Scientist: The target is a bacterial cytoplasmic protein, possibly a single domain of it: MPDSAESQQIDFTVDKDNLYREESVTDLKVASIRCMTPVKADGSEDPSRSRIYYGSTQLMTPEGPLPIQSQLSATSLQEAMEEFPGAMKKALDQTIDRLKQMQQQEQQQQPQQPKQGGSRIYTPYE

The starting minibinder is: SLFDLLLNMSPEEQARFMLQLYRNIGMSREEVLEIFREMYEEGSPEQRRKTEAGRREFLRRARQ

Folding the sequences together gives this model.
């Protein structure tokens, strides 16, 4: 039986009203900054929407790289570079806080499943 | 999970991870030490000993 009243169907139609030109810059060491410049369907820039910057980094751990990323409030690359250290720290702190909350819940309850719904089980809706 | 990963690292591994935050991401020394403090508060007695050793090693390396 359907588990939510509807089955998922993936819509591959391009949303012409939500297009961005994506550029990436990196220092080849710690920082990756993506700039999402809004564009119209013909590819020209859309001044009615603001640029979006994302910062990301990878931290090396004994179990492999750990990605850390955050949307930035910056509106220019220079501002994004200035905001980057604080944003990465905040994203890491939030990740740590979430894990502390999950650990407390696990101590209160039996492991309900090896992973919630297993590693492959999703709630099948959007 | 990241928090379990941090608490289970050896003192040397913790220092290396925190040096990435300090030198590569540019967190201040105080900000890194606050993360160590949070690890200490959440850790078992054995994890607290490791966390203290990791903090000392970080401070030693950060002066270089």
């Amino acid at each position: 039986m359907p588990d939510s009243a509807e089955s998922q169907q993936i819509d591959f139609t391009v949303d012409k009203d939500n297009l961005y030109r994506e550029e990436s810059v990196t220092d080849l060491k710690v920082a990756s900054i993506r700039c999402m410049t809004p564009v119209k369907a013909d590819g020209s820039e859309d001044p009615s929407r603001s640029r979006i910057y994302y910062g990301s980094t990878q931290l090396m751990t004994p179990e492999g790289p750990l990605p850390i990323q955050s949307q930035l409030s910056a509106t220019s690359l220079q501002e994004a570079m200035e905001e980057f250290p604080g944003a990465m720290k905040k994203a890491l702190d939030q990740t740590i806080d979430r894990l502390k909350q999950m650990q407390q819940q696990e101590q209160q309850q039996q492991p309900q499943q090896p992973k919630q719904g297993g590693s492959r089980i999703y709630t099948p809706y959007e | 999970s990241l928090f379990d990963l941090l608490l289970n690292m050896s003192p040397e591994e913790q220092a290396r991870f925190m040096l990435q935050l300090y030198r590569n991401i540019g967190m201040s020394r105080e900000e890194v030490l606050e993360i160590f403090r949070e690890m200490y508060e959440e850790g078992s007695p054995e994890q607290r000993r490791k966390t203290e050793a990791g903090r000392r090693e970080f401070l030693r390396r950060a002066r270089q």

Colleague: Every structure and binding outcome we discuss is computed, not measured.

Scientist: What would you expect from binder Leu6 to Arg in the first helix and Glu42 to Lys in the third? Neither has known contacts, since the parent has no reliable placement on the target.

Colleague: Expect weaker binding, likely. Both add positive charge, but this design is also unplaced, so contacts offer no explanation.

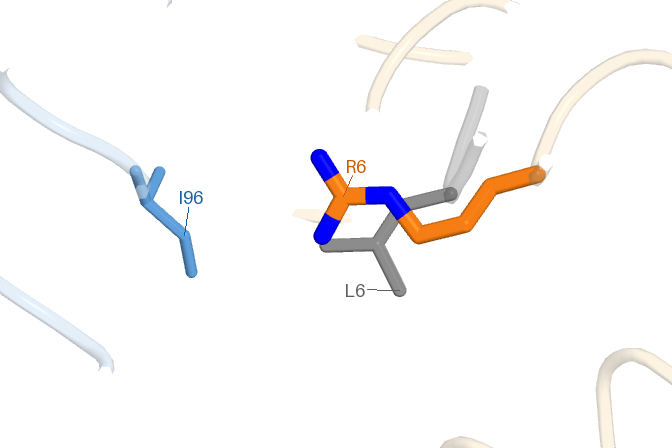
Leu6 to Arg beside target Ile96, with the old side chain gray, the new one orange and target residues blue. The close-ups each come from a single predicted structure, whose polar contacts are dashed; some don't hold up in repeat predictions, and the text doesn't count them.

Scientist: Does Glu13 to Gly in the second helix, with Met27 to Ser in the following loop, strengthen, weaken or preserve binding?

Colleague: Weakens it, by this estimate, and the pose stays uncertain. Glycine tends to destabilize helices and serine removes hydrophobic surface, so either might contribute.

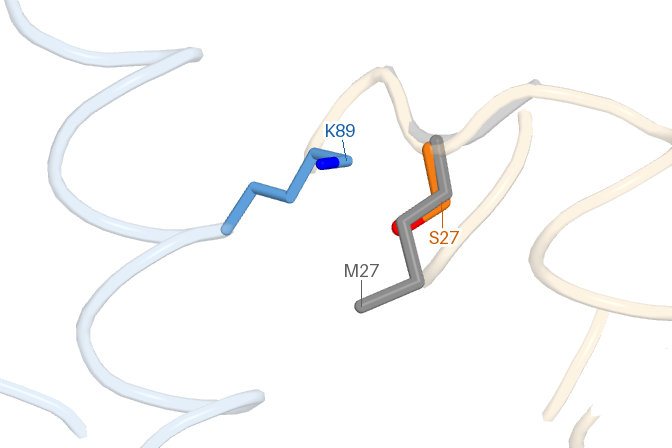
Met27 to Ser, with target Lys89.

Scientist: Is the binder improved by Met9 to Tyr, in the first loop, and Glu13 to Ala?

Colleague: It appears not; predicted binding hardly changes. No dependable pose emerges, and we keep the parent.

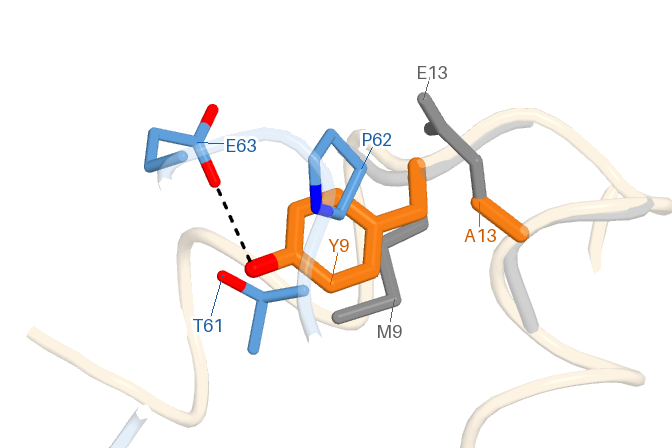
Met9 to Tyr and Glu13 to Ala, with target Thr61, Pro62 and Glu63.

Scientist: Should a design with Ser1 to Met, at the tip of the chain, and Met9 to Thr bind worse than the parent?

Colleague: Yes, it is predicted to. With neither structure settled, the cause is unclear.

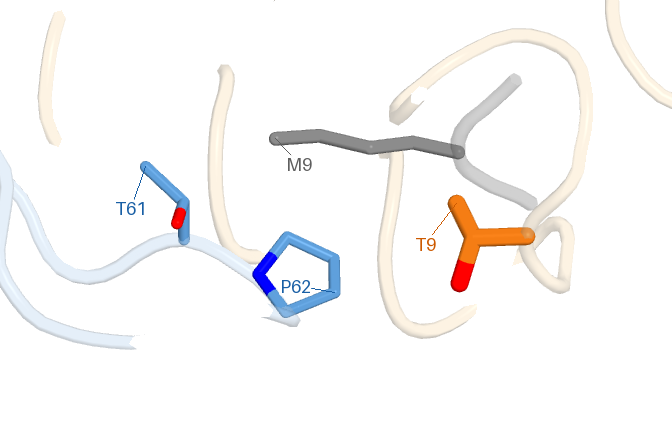
Met9 to Thr, with target Thr61 and Pro62.

Scientist: Does Ile25 to Thr in the second helix, with Glu38 to Met in the third, hurt binding?

Colleague: Yes, predicted binding suffers. One position becomes more polar and the other more hydrophobic, but there are no trustworthy contacts to interpret.

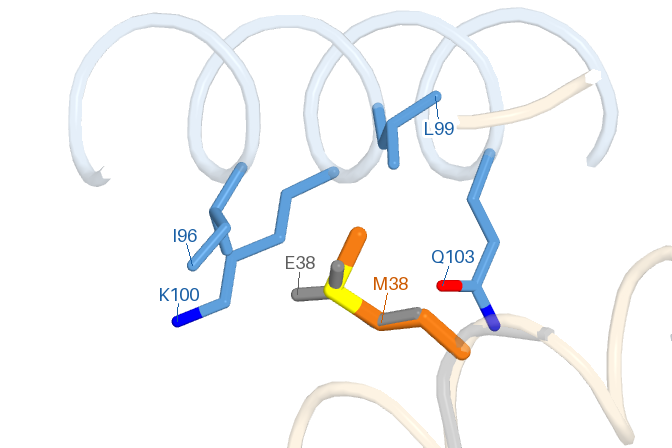
Glu38 to Met, with target Ile96, Leu99, Lys100 and Gln103.

Scientist: Would Phe17 to Trp in the second helix and Glu31 to Val in the third tighten or loosen the grip?

Colleague: Loosen it, in the model, again without a clear pose. Tryptophan needs more room and valine is a poor helix former, though either explanation is a guess.

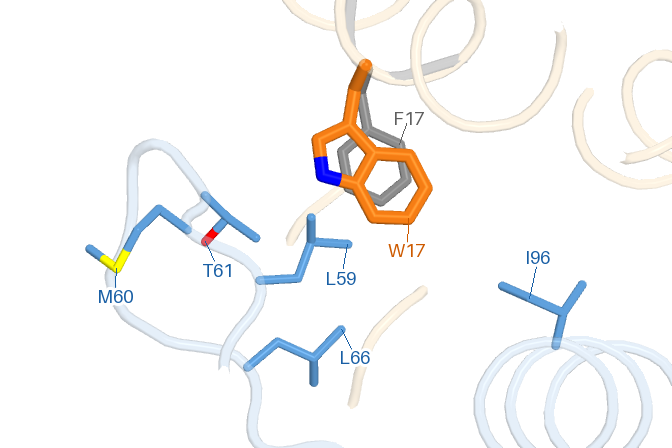
Phe17 to Trp, with target Leu59, Thr61 and Leu66.

Scientist: What would you expect from Phe17 to Leu with Ile25 to Met?

Colleague: Expect weaker binding. Both positions stay hydrophobic, so shape may matter, but the placement remains unresolved.

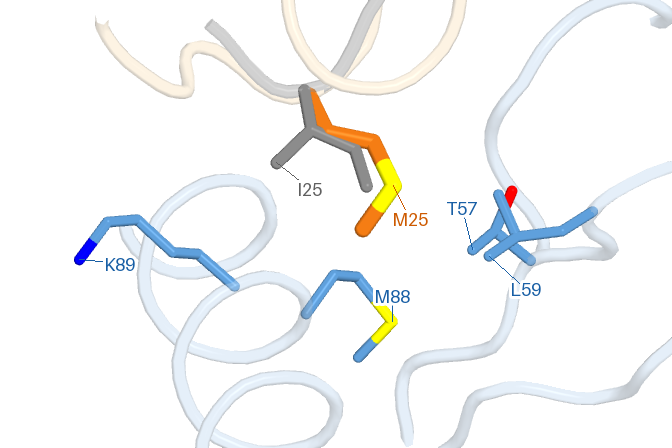
Ile25 to Met, with target Leu59, Met88 and Lys89.

Scientist: What is your estimate for Phe3 to Met in the first helix and Glu42 to Met in the third, neither with established contacts?

Colleague: Binding strengthens, by this estimate, and this design becomes the parent. A credible pose appears, with Met42 against target Lys100 and Gln103, and Met3 just grazing target Ile96 and Leu99. Flexible, nonpolar methionines may fit well along that target helix, though I can't divide the credit.

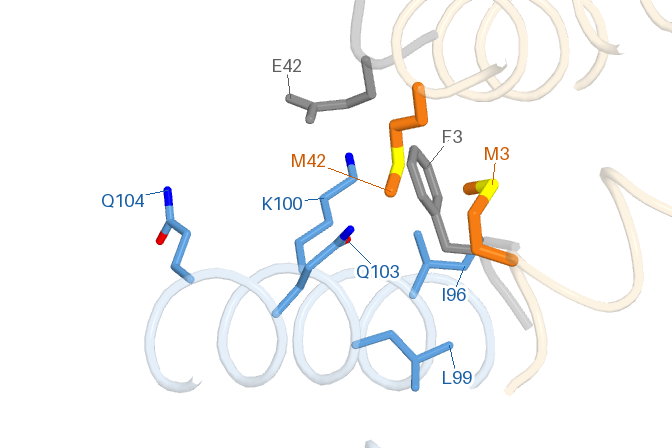
Phe3 to Met and Glu42 to Met, with target Ile96, Leu99, Lys100 and Gln103.

Scientist: Binder Leu2 touches target Leu92, Thr95 and Ile96, while Glu31 forms a salt bridge with target Lys89. Is the binder improved by Leu2 to Met and Glu31 to Ala?

Colleague: It appears not; predicted binding worsens and the pose becomes uncertain. Alanine cannot make that salt bridge, and methionine may fit less snugly than leucine.

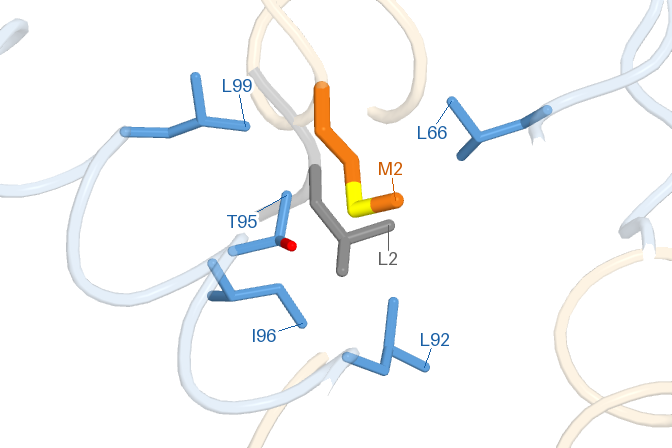
Leu2 to Met, with target Leu92, Thr95 and Ile96.

Scientist: Binder Gln20 lies against target Leu59 and Met60, hydrogen bonding to the latter's backbone. Ile25 touches target Thr57, Leu59 and Met88. Should Gln20 to Glu with Ile25 to Lys bind worse?

Colleague: Yes, much worse in the prediction, with no reliable pose. Both put charge against largely nonpolar surface, probably at a cost in shedding water. Glutamate also lacks glutamine's hydrogen bond donor.

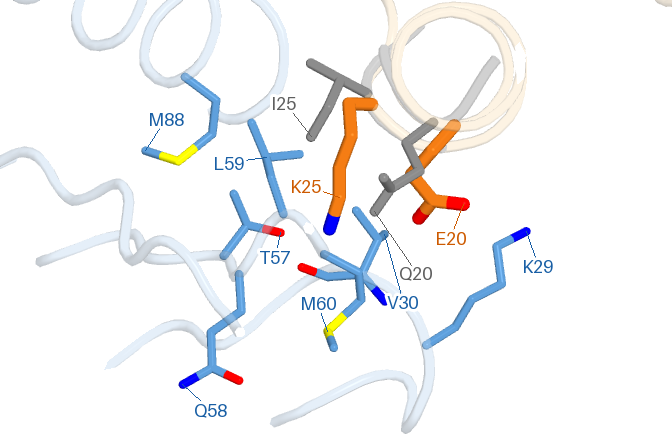
Gln20 to Glu and Ile25 to Lys, with target Thr57, Leu59, Met60 and Met88.

Scientist: Binder Ser1 touches target Leu99, and Leu21, in the second helix, meets target Leu59 and Leu92. Do Ser1 to Arg and Leu21 to Phe hurt?

Colleague: Yes, predicted binding suffers badly and the placement is lost. The ring may crowd the target leucines, although the arginine could also be responsible.

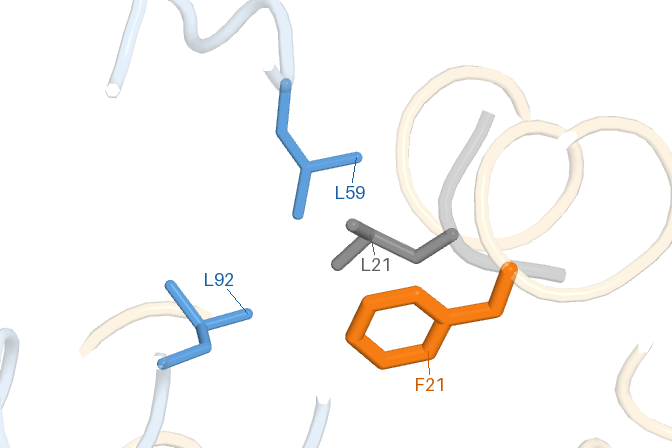
Leu21 to Phe, with target Leu59 and Leu92.

Scientist: Binder Leu5, in the first helix, rests on target Thr61 and Glu63. Would Leu5 to Val tighten or loosen the grip?

Colleague: The model says loosen, leaving no settled pose. Valine is shorter and less comfortable in a helix, so it may fail to reach that target loop.

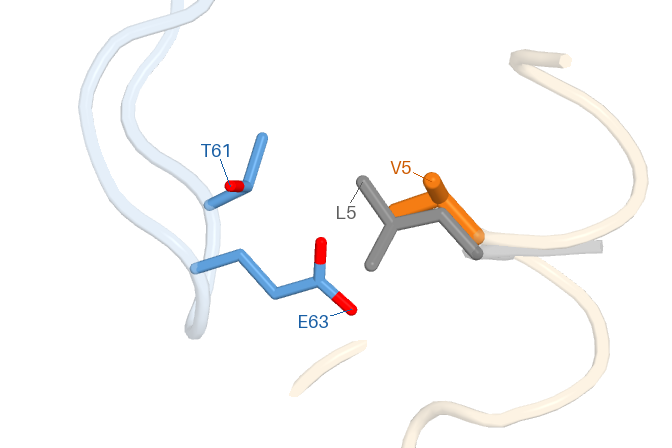
Leu5 to Val, with target Thr61 and Glu63.

Scientist: What would you expect from Gln20 to Trp and Glu31 to Trp, replacing the partners of target Met60 and Lys89?

Colleague: Expect far weaker binding, with no dependable placement. The bulky rings probably cannot replace a well-positioned hydrogen bond and a salt bridge.

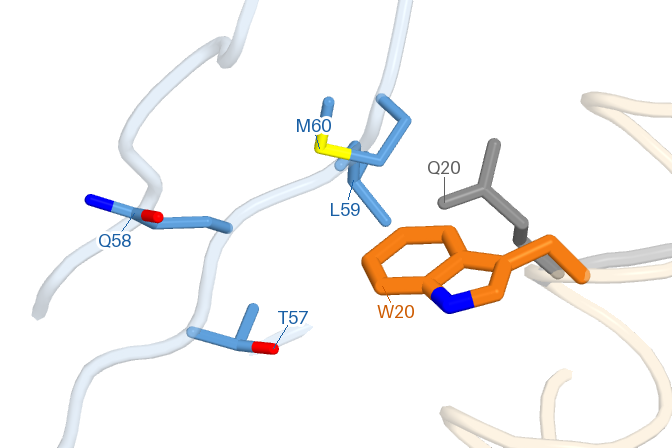
Gln20 to Trp, with target Gln58, Leu59 and Met60.

Scientist: Does Leu21 to Pro alone, at the contact with target Leu59 and Leu92, strengthen, weaken or preserve binding?

Colleague: Strengthens it greatly, by this estimate, so it becomes the parent. Pro21 touches only target Leu92. Binder Leu2 gains target Leu66, while Ile25 loses target Leu59. Proline usually disrupts helices, but its compact ring or a local bend may let this binder seat better. The contacts alone don't explain so large a gain.

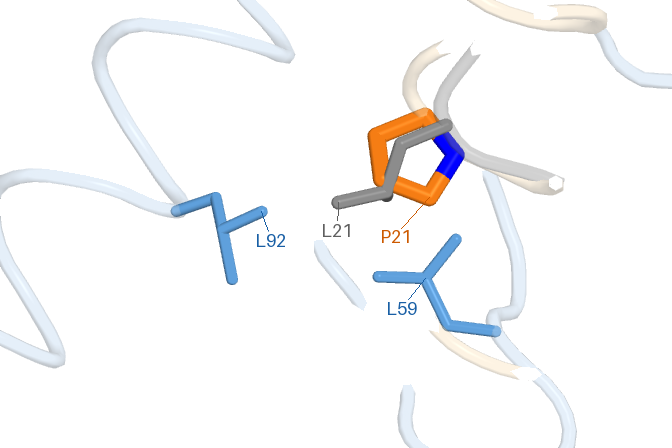
Leu21 to Pro, with target Leu59 and Leu92.

Scientist: Binder Ile25 now touches target Pro85, Met88 and Lys89, while Glu34, in the third helix, has no lasting contact. Is the binder improved by Ile25 to Leu and Glu34 to Arg?

Colleague: It appears not; predicted binding is about the same, and the parent stays. Arg34 forms a salt bridge with target Asp93, but Leu25 retains only target Met88. A gain and a loss may cancel.

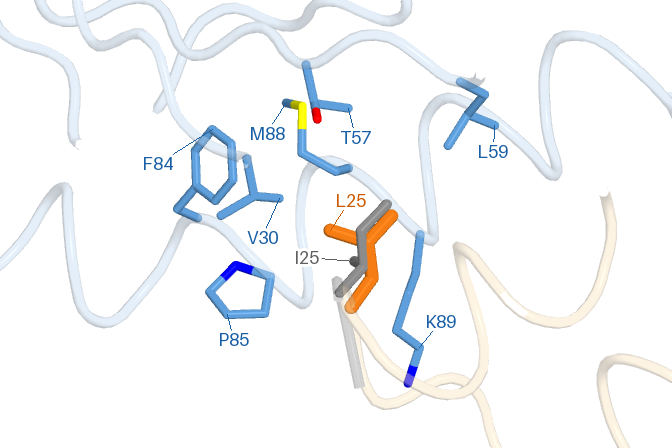
Ile25 to Leu, with target Pro85, Met88 and Lys89.

Scientist: Binder Pro21 sits on target Leu92, and Met42 on target Lys100 and Gln103. Should Pro21 to Leu with Met42 to Glu bind worse?

Colleague: Yes, worse than the parent, as modelled. Leu21 regains target Leu59, but Glu42 keeps only target Gln103, and binder Ile25 loses target Pro85. This fits proline's earlier advantage, and glutamate makes no salt bridge to offset the lost packing.

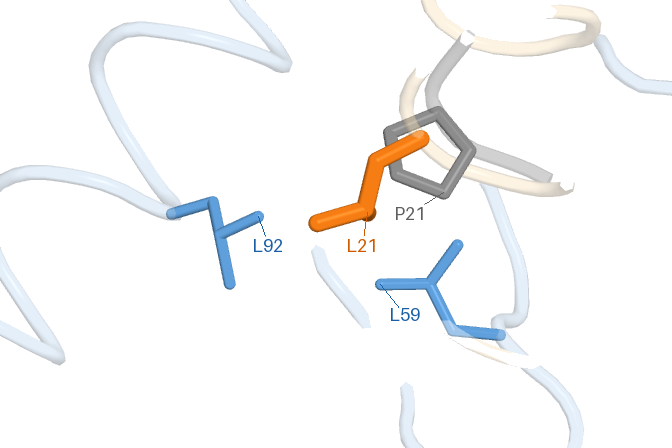
Pro21 to Leu, with target Leu59 and Leu92.

Scientist: Binder Glu52, in the fourth helix, has no consistent target contact. Does Glu52 to Leu hurt?

Colleague: Yes, predicted binding suffers severely and the pose becomes unreliable. Interface contacts don't explain it; perhaps the glutamate supports the binder's own fold.

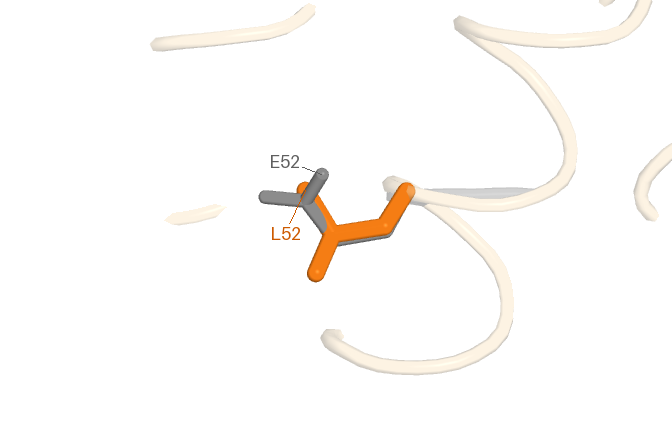
Glu52 to Leu, with no target residue close enough to draw.

Scientist: Binder Glu34 lacks a steady partner, and Glu38 lies near the similarly charged target Asp97. Would Glu34 to Arg with Glu38 to Ile tighten or loosen the grip?

Colleague: Tighten it, the model says, and both are carried forward. Arg34 pairs with target Asp93 and Asp97, while Ile38 lies against target Ile96 and Lys100. Binder Phe17 gains target Leu66, and Met27 and Ile35 gain target Leu92, though Leu2 loses target Thr95. Trading repulsion for attraction and packing probably helps, but neither substitution is tested alone.

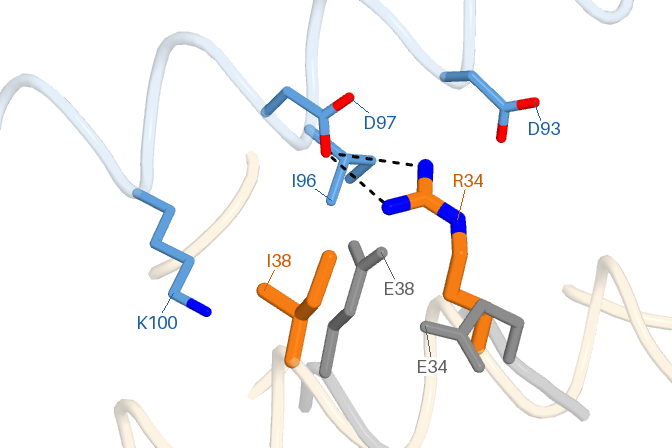
Glu34 to Arg and Glu38 to Ile, with target Asp93, Ile96, Asp97 and Lys100.

Scientist: Binder Leu2 touches target Leu66, and Phe17 touches target Leu59, Thr61 and Leu66. What would you expect from Leu2 to Glu with Phe17 to Tyr?

Colleague: Expect much weaker binding, with no trustworthy pose. A charge and a hydroxyl both seem ill suited to this hydrophobic patch.

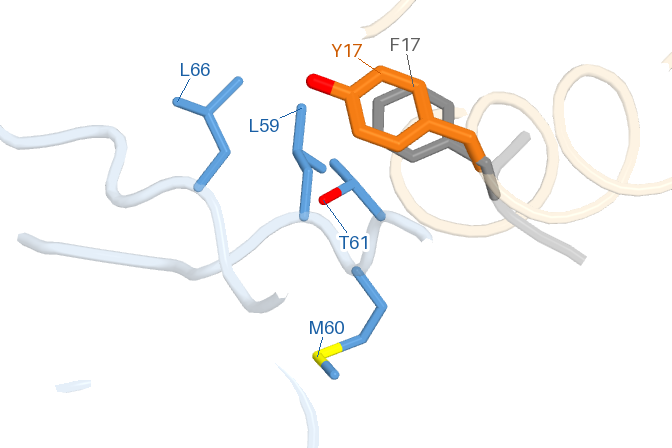
Phe17 to Tyr, with target Leu59, Thr61 and Leu66.

Scientist: Which design is best overall?

Colleague: The one carrying Phe3 to Met, Leu21 to Pro, Glu34 to Arg, Glu38 to Ile and Glu42 to Met. It is predicted to bind far better than the start, with a well-defined interface: SLMDLLLNMSPEEQARFMLQPYRNIGMSREEVLRIFRIMYEMGSPEQRRKTEAGRREFLRRARQ

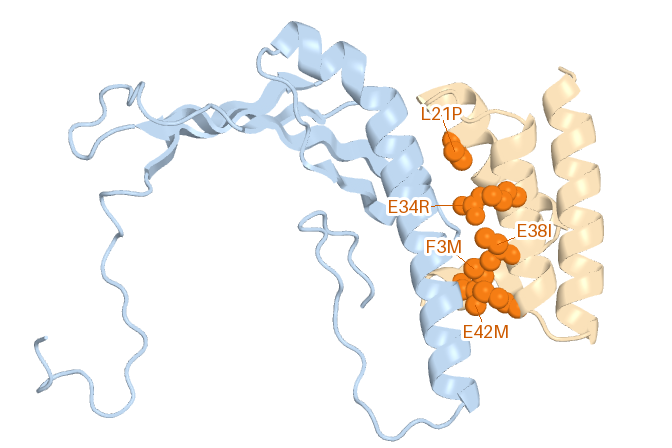
The whole final complex, with the target pale blue, the binder pale orange and side chains that differ from the start as orange spheres.

Scientist: So what does this target want from a binder?

Colleague: The predictions favor nonpolar cover over two neighboring surfaces. Binder Leu2, Leu5, Met9 and Phe17 cover the target's strands and loop from Leu59 to Leu66. Met3, Pro21, Ile25, Met27, Ile35, Ile38 and Met42 line the target helix from Met88 to Gln103. The clearest individual preferences are proline over leucine at binder position 21, and leucine over valine at 5.

Polar partners complete the modelled interface: binder Gln20 for the backbone of target Met60, Glu31 and Glu41 for target Lys89 and Lys100, and Arg34 for target Asp93 and Asp97.

The predictions argue against charge at binder positions 2, 20 and 25, larger rings at 17, 20 and 21, removing Glu31, and an acid at 38, though that evidence comes from paired substitutions. They also favor keeping Glu52, even though it has no steady contact with the target.